The target was the ATP-binding protein of a ferrichrome ABC transporter from Bacillota.

Target sequence: MEIKKLNFYYGSKHVIKDLSLTFDNGKITTLLGSNGCGKSTLFKLCTKELPIRHGIIKLNDKNIDDINRKDFAKKVAIVHQQNKFVGDIDVESLVSYGRNPYLSFMEGLDEKDNYEIETAIRLCGLEDIRKKFISQLSGGQLQRVWIAMSIAQKTEILFLDEPTTYLDIKYQIEILELVKKLNKELSTTIIMVLHDINQALQYSDEVVGMYNGKVEFKGDPKVELTEESISRIYDTKLSIEKFKNRLIVLPKF

Starting nanobody, numbered sequentially along its chain: EVQLVESGGGLVQPGGSLRLSCAASGYTGIFDLMGWYRQAPGKGREFVAAIDKDGETFYADSVKGRFTISRDNSKNTVYLQMNSLRAEDTAVYYCAALSFGREMSLYWGQGTQVTVSS

Structure prediction before any mutation:
């Protein structure tokens, strides 16, 4: 997905400012930056939740404005920061909604749809709970179900908007390991928002630092994340230290 | 308002032990990283130890094998068990707590004095 000279305004507020950025295929890319720097707005523009008035977003050399919503939903999926379902259904039924872009009016699920649902359940480790109602699940289990629904959608690109923020720490690591597994097994392009810089260092192929509606850096987290680059996108004094073979972001006095 | 309060400092003989505690108040949630820093007279603050929310620990070379960091997430408290203390460990020890959250925040304690002397 390629973004060229993107601009966006909420009323008079200029939120995305002449932004150009390419998301590399088959990689896990993590967006970093303070709250209000434009990450959520960028996700909404890339997923067609917000209209593009200025600039261009291309998917496979095609302007996404020229792709209808049903066909776009076959190429791009999103798991939102907070997800809600009205009512109570079992896990398998919620995952099956990922097939909706492939259904015509009044059509049921076919053999290919059932295969993709089964694959999503297996890859997300949901076999033992597939008949449980979603009201019976922990927050971490429910998050796996939302991810599984997006996997059943069988898209080229998956956006994960803060997939760990509202989870207990045990489940945060489990979700990030799942994301890494899915990228490896499916070669799916994954674009996510994380706040924990140490998790970004551990789970990302690339990082994109955003500040004030602009891209400040893009690349290998082990190269791009420095005391200087972090200070450009956050107001907090941090250092980067090496312990054996990994980098860790620590407080700096 | 978030506050970090250190305790457990004092005077100890060389080879002795102390256990420092740092309790956080006014914070809802779990800090992503908690740690200890120290400042000797006439020196800058230096890193001692840190522990992340998963319990993974990081130590400065000067304290590795002698100090043990731990945390209790239910109490928002970090501990530093200091064994085999040396005169060079004499410093004010400061607690730090870091949250990456929606708003990145870093908090420092007021410090507790550790004196290692005969």
């Amino acid at each position: 997905m390629e973004i060229k000279k993107l601009n966006f305004y909420y009323g008079s507020k200029h939120v995305i400012k002449d932004l150009s950025l390419t998301f590399d295929n088959g990689k896990i890319t993590t967006l970093l930056g303070s709250n209000g720097c434009g990450k959520s707005t960028l996700f909404k523009l890339c997923t067609k939740e917000l209209p593009i008035r200025h600039g261009i977003i291309k998917l496979n050399d095609k302007n996404i404005d020229d792709i209808n919503r049903k066909d776009f939903a076959k190429k791009v999926a999103i798991v939102h920061q907070q997800n809600k379902f009205v009512g109570d259904i079992d896990v398998e039924s919620l995952v099956s909604y990922g097939r909706n872009p492939y259904l015509s009016f009044m059509e049921g699920l076919d053999e290919k749809d059932n295969y993709e649902i089964e694959t999503a359940i297996r890859l997300c480790g949901l076999e033992d709970i597939r008949k449980k109602f979603i009201s019976q699940l922990s927050g971490g289990q429910l998050q796996r179900v939302w991810i599984a629904m997006s996997i059943a959608q069988k898209t080229e690109i998956l956006f994960l908007d803060e997939p760990t923020t509202y989870l207990d720490i045990k489940y945060q690591i489990e979700i990030l390991e799942l994301v890494k597994k899915l990228n490896k097994e499916l070669s799916t392009t994954i674009i996510m928002v994380l706040h924990d810089i140490n998790q970004a260092l551990q789970y990302s192929d690339e990082v994109v630092g955003m500040y004030n509606g602009k891209v400040e850096f893009k690349g290998d987290p082990k190269v791009e994340l420095t005391e200087e680059s972090i200070s450009r996108i956050y107001d907090t004094k941090l250092s980067i230290e090496k312990f054996k073979n990994r980098l860790i972001v620590l407080p700096k006095f | 308002e978030v506050q970090l309060v250190e305790s457990g400092g004092g005077l100890v003989q060389p080879g002795g032990s102390l256990r420092l505690s740092c309790a956080a108040s006014g914070y809802t949630g779990i800090f992503d990283l908690m740690g200890w820093y120290r400042q000797a007279p006439g020196k800058g603050r230096e890193f001692v130890a840190a522990i992340d929310k998963d319990g993974e620990t990081f130590y400065a070379d000067s304290v590795k094998g002698r100090f043990t960091i731990s945390r209790d997430n239910s109490k928002n408290t970090v501990y530093l068990q200091m064994n085999s203390l040396r005169a060079e460990d004499t410093a004010v020890y400061y607690c730090a707590a870091l949250s990456f959250g929606r708003e990145m925040s870093l908090y420092w304690g007021q410090g507790t004095q550790v004196t290692v002397s005969s």

All structures and changes in binding described here were computed predictions, not laboratory measurements.

The first design, p.Met104Ile in the nanobody's CDR3, was predicted to be beneficial and became the current lead. Methionine had rested against target Ile197, Tyr234, Thr236 and Leu238. Isoleucine gave up Ile197 but kept the others, and its backbone formed a hydrogen bond to Thr236. A shorter, branched side chain may have seated the loop better on this largely nonpolar patch.

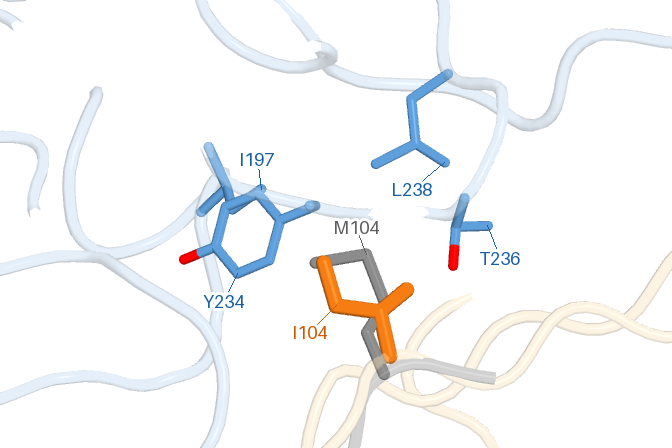
The p.Met104Ile mutation, with the old side chain gray, the new one orange, and target Ile197, Tyr234, Thr236 and Leu238 blue. Each close-up shows one of several predicted models, with close polar atoms joined by dashes; the text goes by what most predictions agree on, which may be fewer bonds.

At the same position, p.Ile104Trp was predicted to be strongly deleterious. Where isoleucine had fitted against target Tyr234, Thr236 and Leu238, the indole was perhaps too large, although no reliable binding geometry emerged to show this.

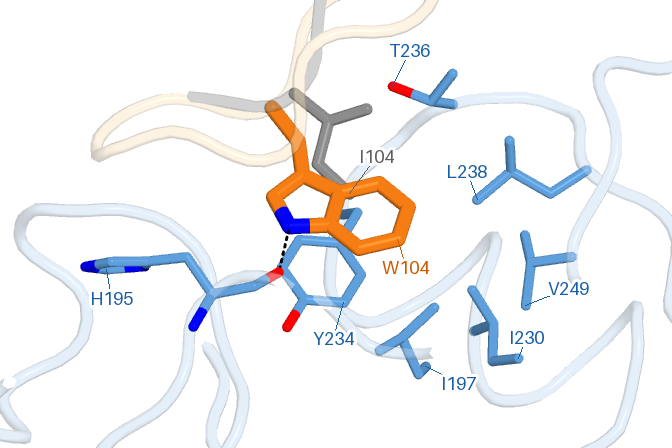
The p.Ile104Trp site among target Ile197, Tyr234, Thr236 and Leu238.

The pair p.Gly101Leu/p.Ile104Trp was predicted to be severely damaging. In the current lead, the backbone of nanobody Gly101 hydrogen-bonded to target His195, but this design could not be placed with confidence. Because the tryptophan was already harmful alone, the leucine's effect remained unknown.

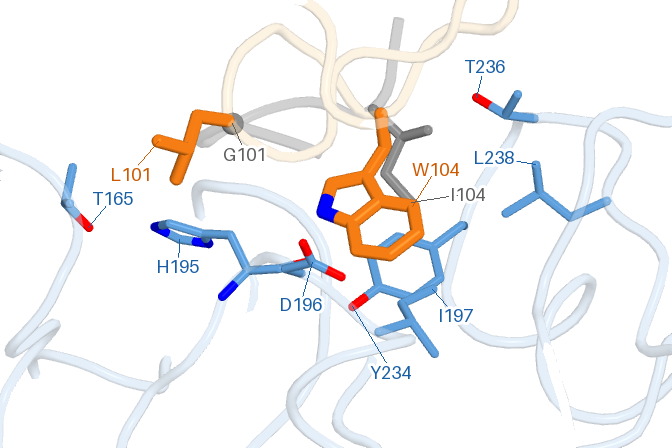
The p.Gly101Leu/p.Ile104Trp design laid onto the earlier design's pose, near target His195, Asp196, Tyr234 and Thr236.

For p.Phe100Tyr/p.Glu103Val, the prediction was strongly deleterious. Nanobody Phe100 had lain against target His195, Asp196, Ile197 and Val249, whereas Glu103 had no stable partner. The added hydroxyl may have been hard to bury, or valine may have disturbed the loop, but the modelled complex was too uncertain to tell.

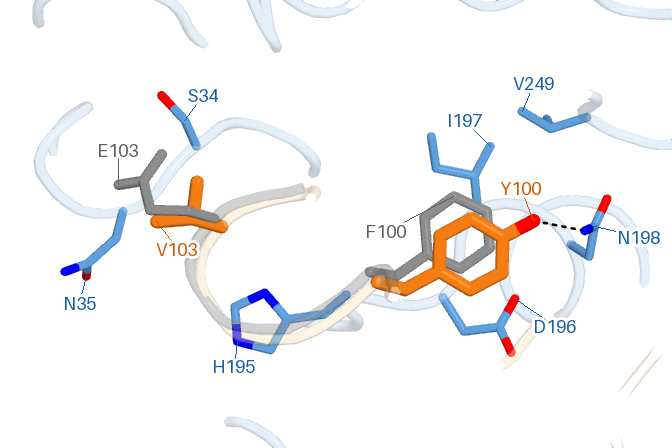
The p.Phe100Tyr/p.Glu103Val mutations with target Asn35, His195, Asp196, Ile197 and Val249.

The design p.Asp52Leu/p.Phe100Trp was predicted to be advantageous and became the current lead, retaining Ile104. Tryptophan kept the phenylalanine's contacts, reached target Leu238 and hydrogen-bonded to target Asp196, as suits a broad ring bearing an NH donor. In CDR2, Asp52 had made no lasting contact, and leucine only grazed target Asn198 and Arg246. The gain came despite the loss of the Ile104 backbone bond and some packing by nanobody Leu33 and Leu98. Neither mutation was tested alone, so the credit belonged to the pair.

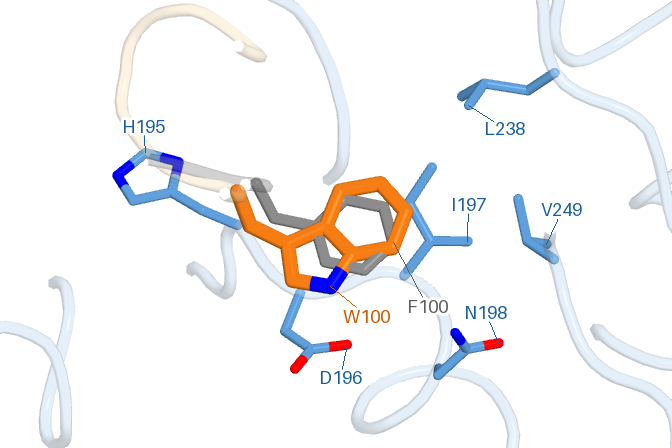
The p.Phe100Trp mutation beside target His195, Asp196, Ile197, Leu238 and Val249.

Introducing p.Trp100Lys/p.Gly101His was predicted to be highly damaging. Lysine still touched target His195 and bonded to the backbone of target Gly33, but it lost the ring's other contacts and brought its positive charge near target Lys39. Histidine merely brushed target Asn35, without glycine's backbone bond to His195. Lost packing and charge repulsion plausibly outweighed a salt bridge gained between nanobody Lys53 and target Asp196.

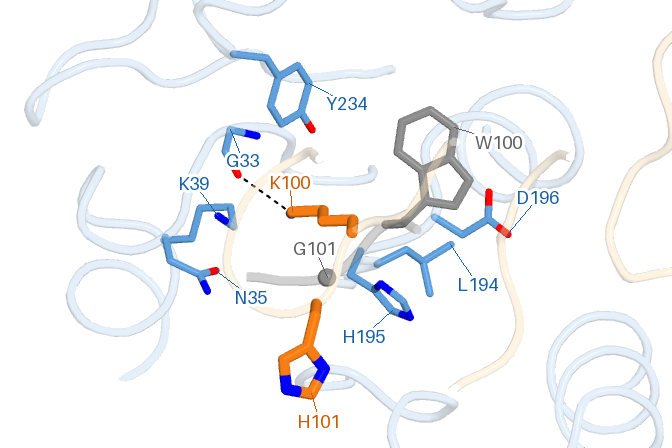
The p.Trp100Lys/p.Gly101His mutations with target Gly33, Asn35, Lys39, His195 and Asp196.

A strongly deleterious effect was predicted for p.Leu98Phe in CDR3. Leucine had touched target Pro251, and phenylalanine added target Leu238, but nanobody Ala96 lost its own contact with the proline. The ring may have gained surface at the cost of crowding a neighbor.

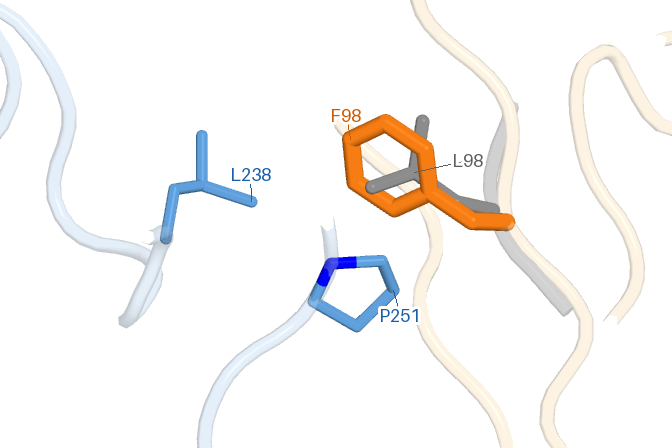
The p.Leu98Phe mutation next to target Leu238 and Pro251.

Together, p.Lys53Tyr/p.Trp100Thr were predicted to be severely damaging. In CDR2, lysine had contacted only target Ile169, while tyrosine also reached Ile173, Asn198 and Gln199 and hydrogen-bonded to Gln202. Threonine, however, kept only packing against target Asp196, and nanobody Leu98 and Trp108 parted from target Pro251 and Lys252, respectively. The richer CDR2 contacts apparently could not make up for these losses.

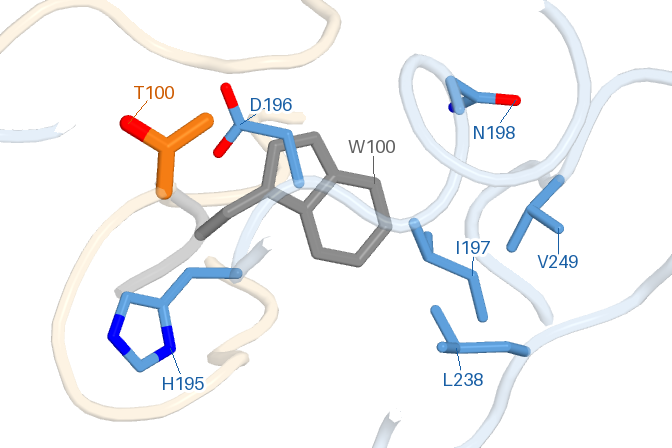
The p.Trp100Thr mutation with target His195, Asp196, Ile197 and Val249.

The CDR2 mutation p.Phe58Met was predicted to be highly deleterious. Phenylalanine had lain against target Phe243, Arg246 and Ile248, and methionine kept all but Arg246. A flat, rigid ring probably suited these aromatic, guanidinium and aliphatic neighbors better than a flexible chain did.

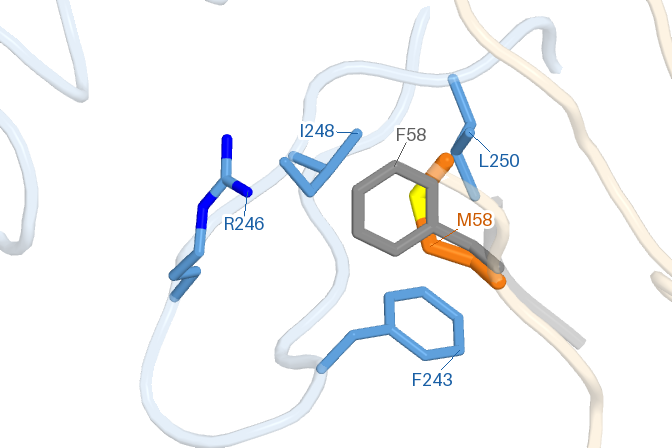
The p.Phe58Met mutation facing target Phe243, Arg246, Ile248 and Leu250.

With p.Lys53Val/p.Trp100Phe, the predicted effect was neutral, and the current lead stayed. Valine touched target Ile169 just as lysine had. Phenylalanine held on to target His195, Asp196 and Ile197 but lost Leu238, Val249 and the hydrogen bond. In possible compensation, nanobody Leu98 regained target Leu238, and the Ile104 backbone again bonded to target Thr236.

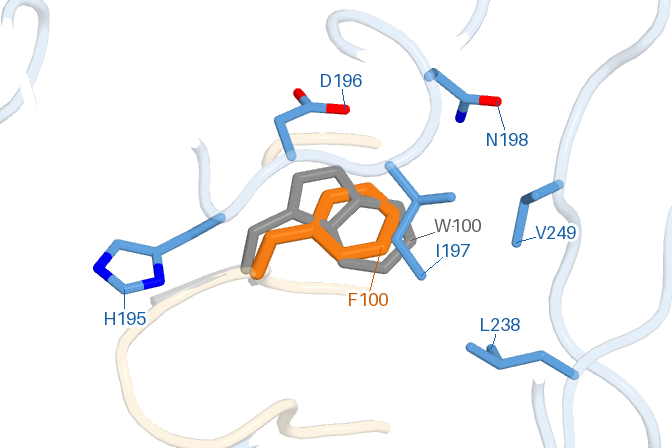
The p.Trp100Phe mutation among target His195, Asp196, Ile197, Leu238 and Val249.

In CDR3, p.Leu106Tyr was predicted to be strongly damaging. Tyrosine preserved leucine's contacts with target Thr236 and Pro251, added Leu238 and hydrogen-bonded to the backbone of Lys237. Yet nanobody Tyr37 and Ala96 both stopped packing against Pro251. As with p.Leu98Phe, a larger residue seemed to disrupt the fit around this target proline.

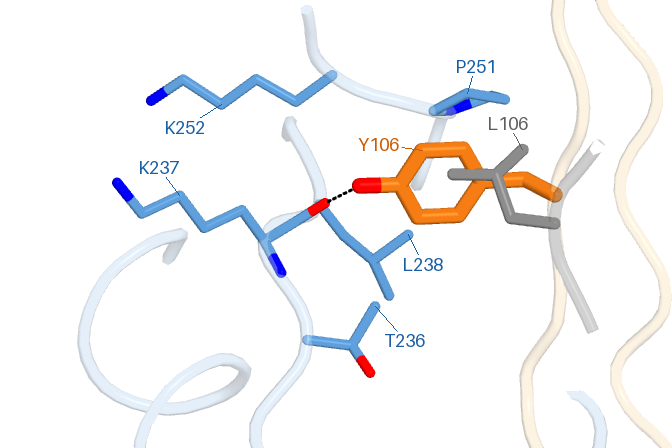
The p.Leu106Tyr mutation alongside target Thr236, Lys237, Leu238 and Pro251.

The combination p.Asp32Asn/p.Trp100Phe was predicted to be tolerated, with no clear gain, and was not carried forward. In CDR1, Asp32 had sat near the like charge of target Asp196, and asparagine replaced that pairing with a hydrogen bond. Phenylalanine again covered less of the target than tryptophan, while nanobody Leu98 and Ile104 picked up target Leu238. The two effects may have cancelled, or both may have been small.

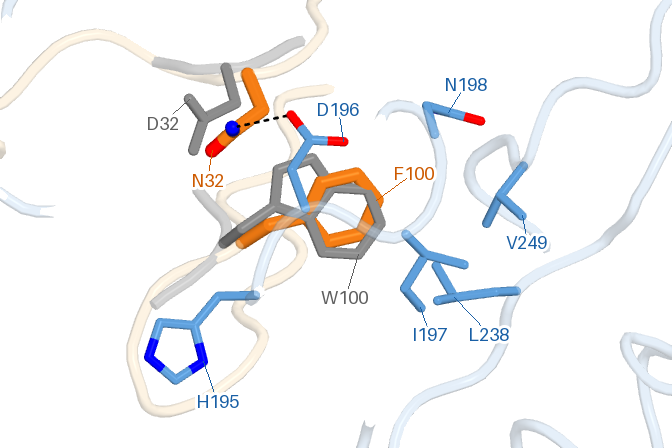
The p.Asp32Asn/p.Trp100Phe mutations near target His195, Asp196, Ile197 and Asn198.

The prediction for p.Lys53Ser/p.Leu98Gly was severely deleterious. Serine scarcely reached target Ile169, lysine's former partner, and glycine lost leucine's contact with target Pro251. Nanobody Ala96 also left the proline, and Trp100 lost its packing with target His195 and its bond to Asp196. Glycine may have loosened CDR3, though its share could not be separated from serine's.

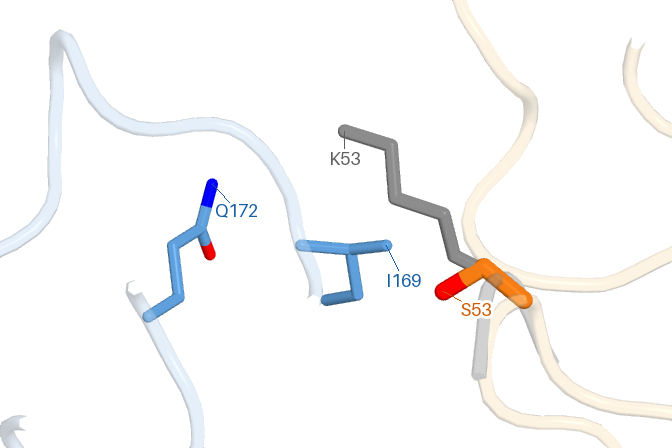
The p.Lys53Ser mutation beside target Ile169 and Gln172.

The mutation p.Ile104Phe was predicted to be highly damaging. Phenylalanine kept isoleucine's contacts with target Tyr234 and Thr236 and added Leu238. However, the backbone hydrogen bonds from nanobody Gly101 to target His195 and from nanobody Arg102 to target Asn35 disappeared, and nanobody Leu106 left Thr236. Taken with p.Ile104Trp, this suggested that an aromatic ring here pushed the loop out of position.

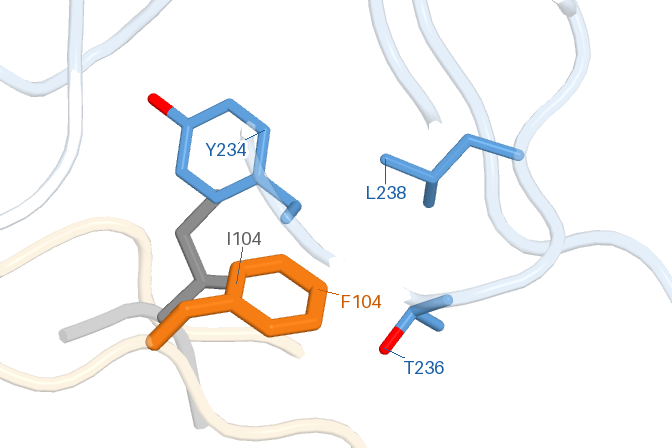
The p.Ile104Phe mutation against target Tyr234, Thr236 and Leu238.

The best design overall carried p.Asp52Leu/p.Phe100Trp/p.Met104Ile. These mutations together were predicted to be strongly beneficial relative to the starting nanobody, and the interface was modelled with confidence.

Final sequence: EVQLVESGGGLVQPGGSLRLSCAASGYTGIFDLMGWYRQAPGKGREFVAAILKDGETFYADSVKGRFTISRDNSKNTVYLQMNSLRAEDTAVYYCAALSWGREISLYWGQGTQVTVSS

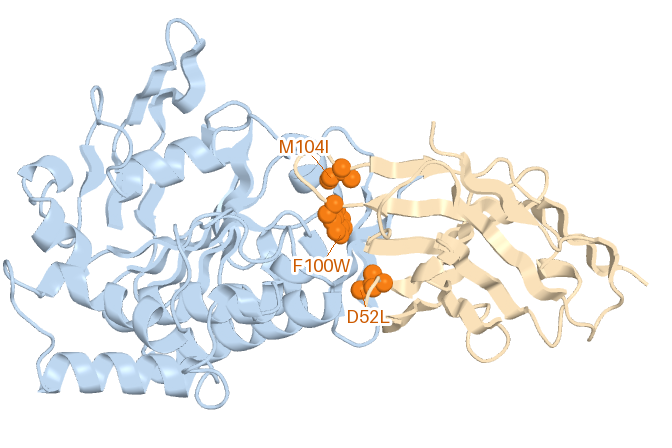
The whole final complex, with the target pale blue, the nanobody pale orange, and its changed side chains Leu52, Trp100 and Ile104 as orange spheres.

The predictions favored a nanobody with tryptophan or phenylalanine at position 100, covering target His195 to Ile197, and an aliphatic residue at 104, preferably isoleucine, against target Tyr234 and Thr236. Between those positions, nanobody Gly101 and Arg102 supplied backbone hydrogen bonds. Leucines were favored at 98 and 106, where they joined nanobody Leu33, Tyr37, Ala96 and Trp108 around target Pro251. In CDR2, phenylalanine was preferred at 58 against target Phe243, Arg246 and Ile248, near the salt bridge from nanobody Glu56 to that arginine. Nanobody positions 32 and 53 accepted asparagine and valine, respectively, at least alongside Phe100.

The predictions disfavored the aromatic residues tried at nanobody positions 98, 104 and 106, methionine at 58, and the paired mutations that put tyrosine, lysine or threonine at 100 or glycine at 98. Above all, they favored preserving the fit around target Pro251 and the CDR3 backbone bonds to target His195 and Asn35 over adding contacts at their expense.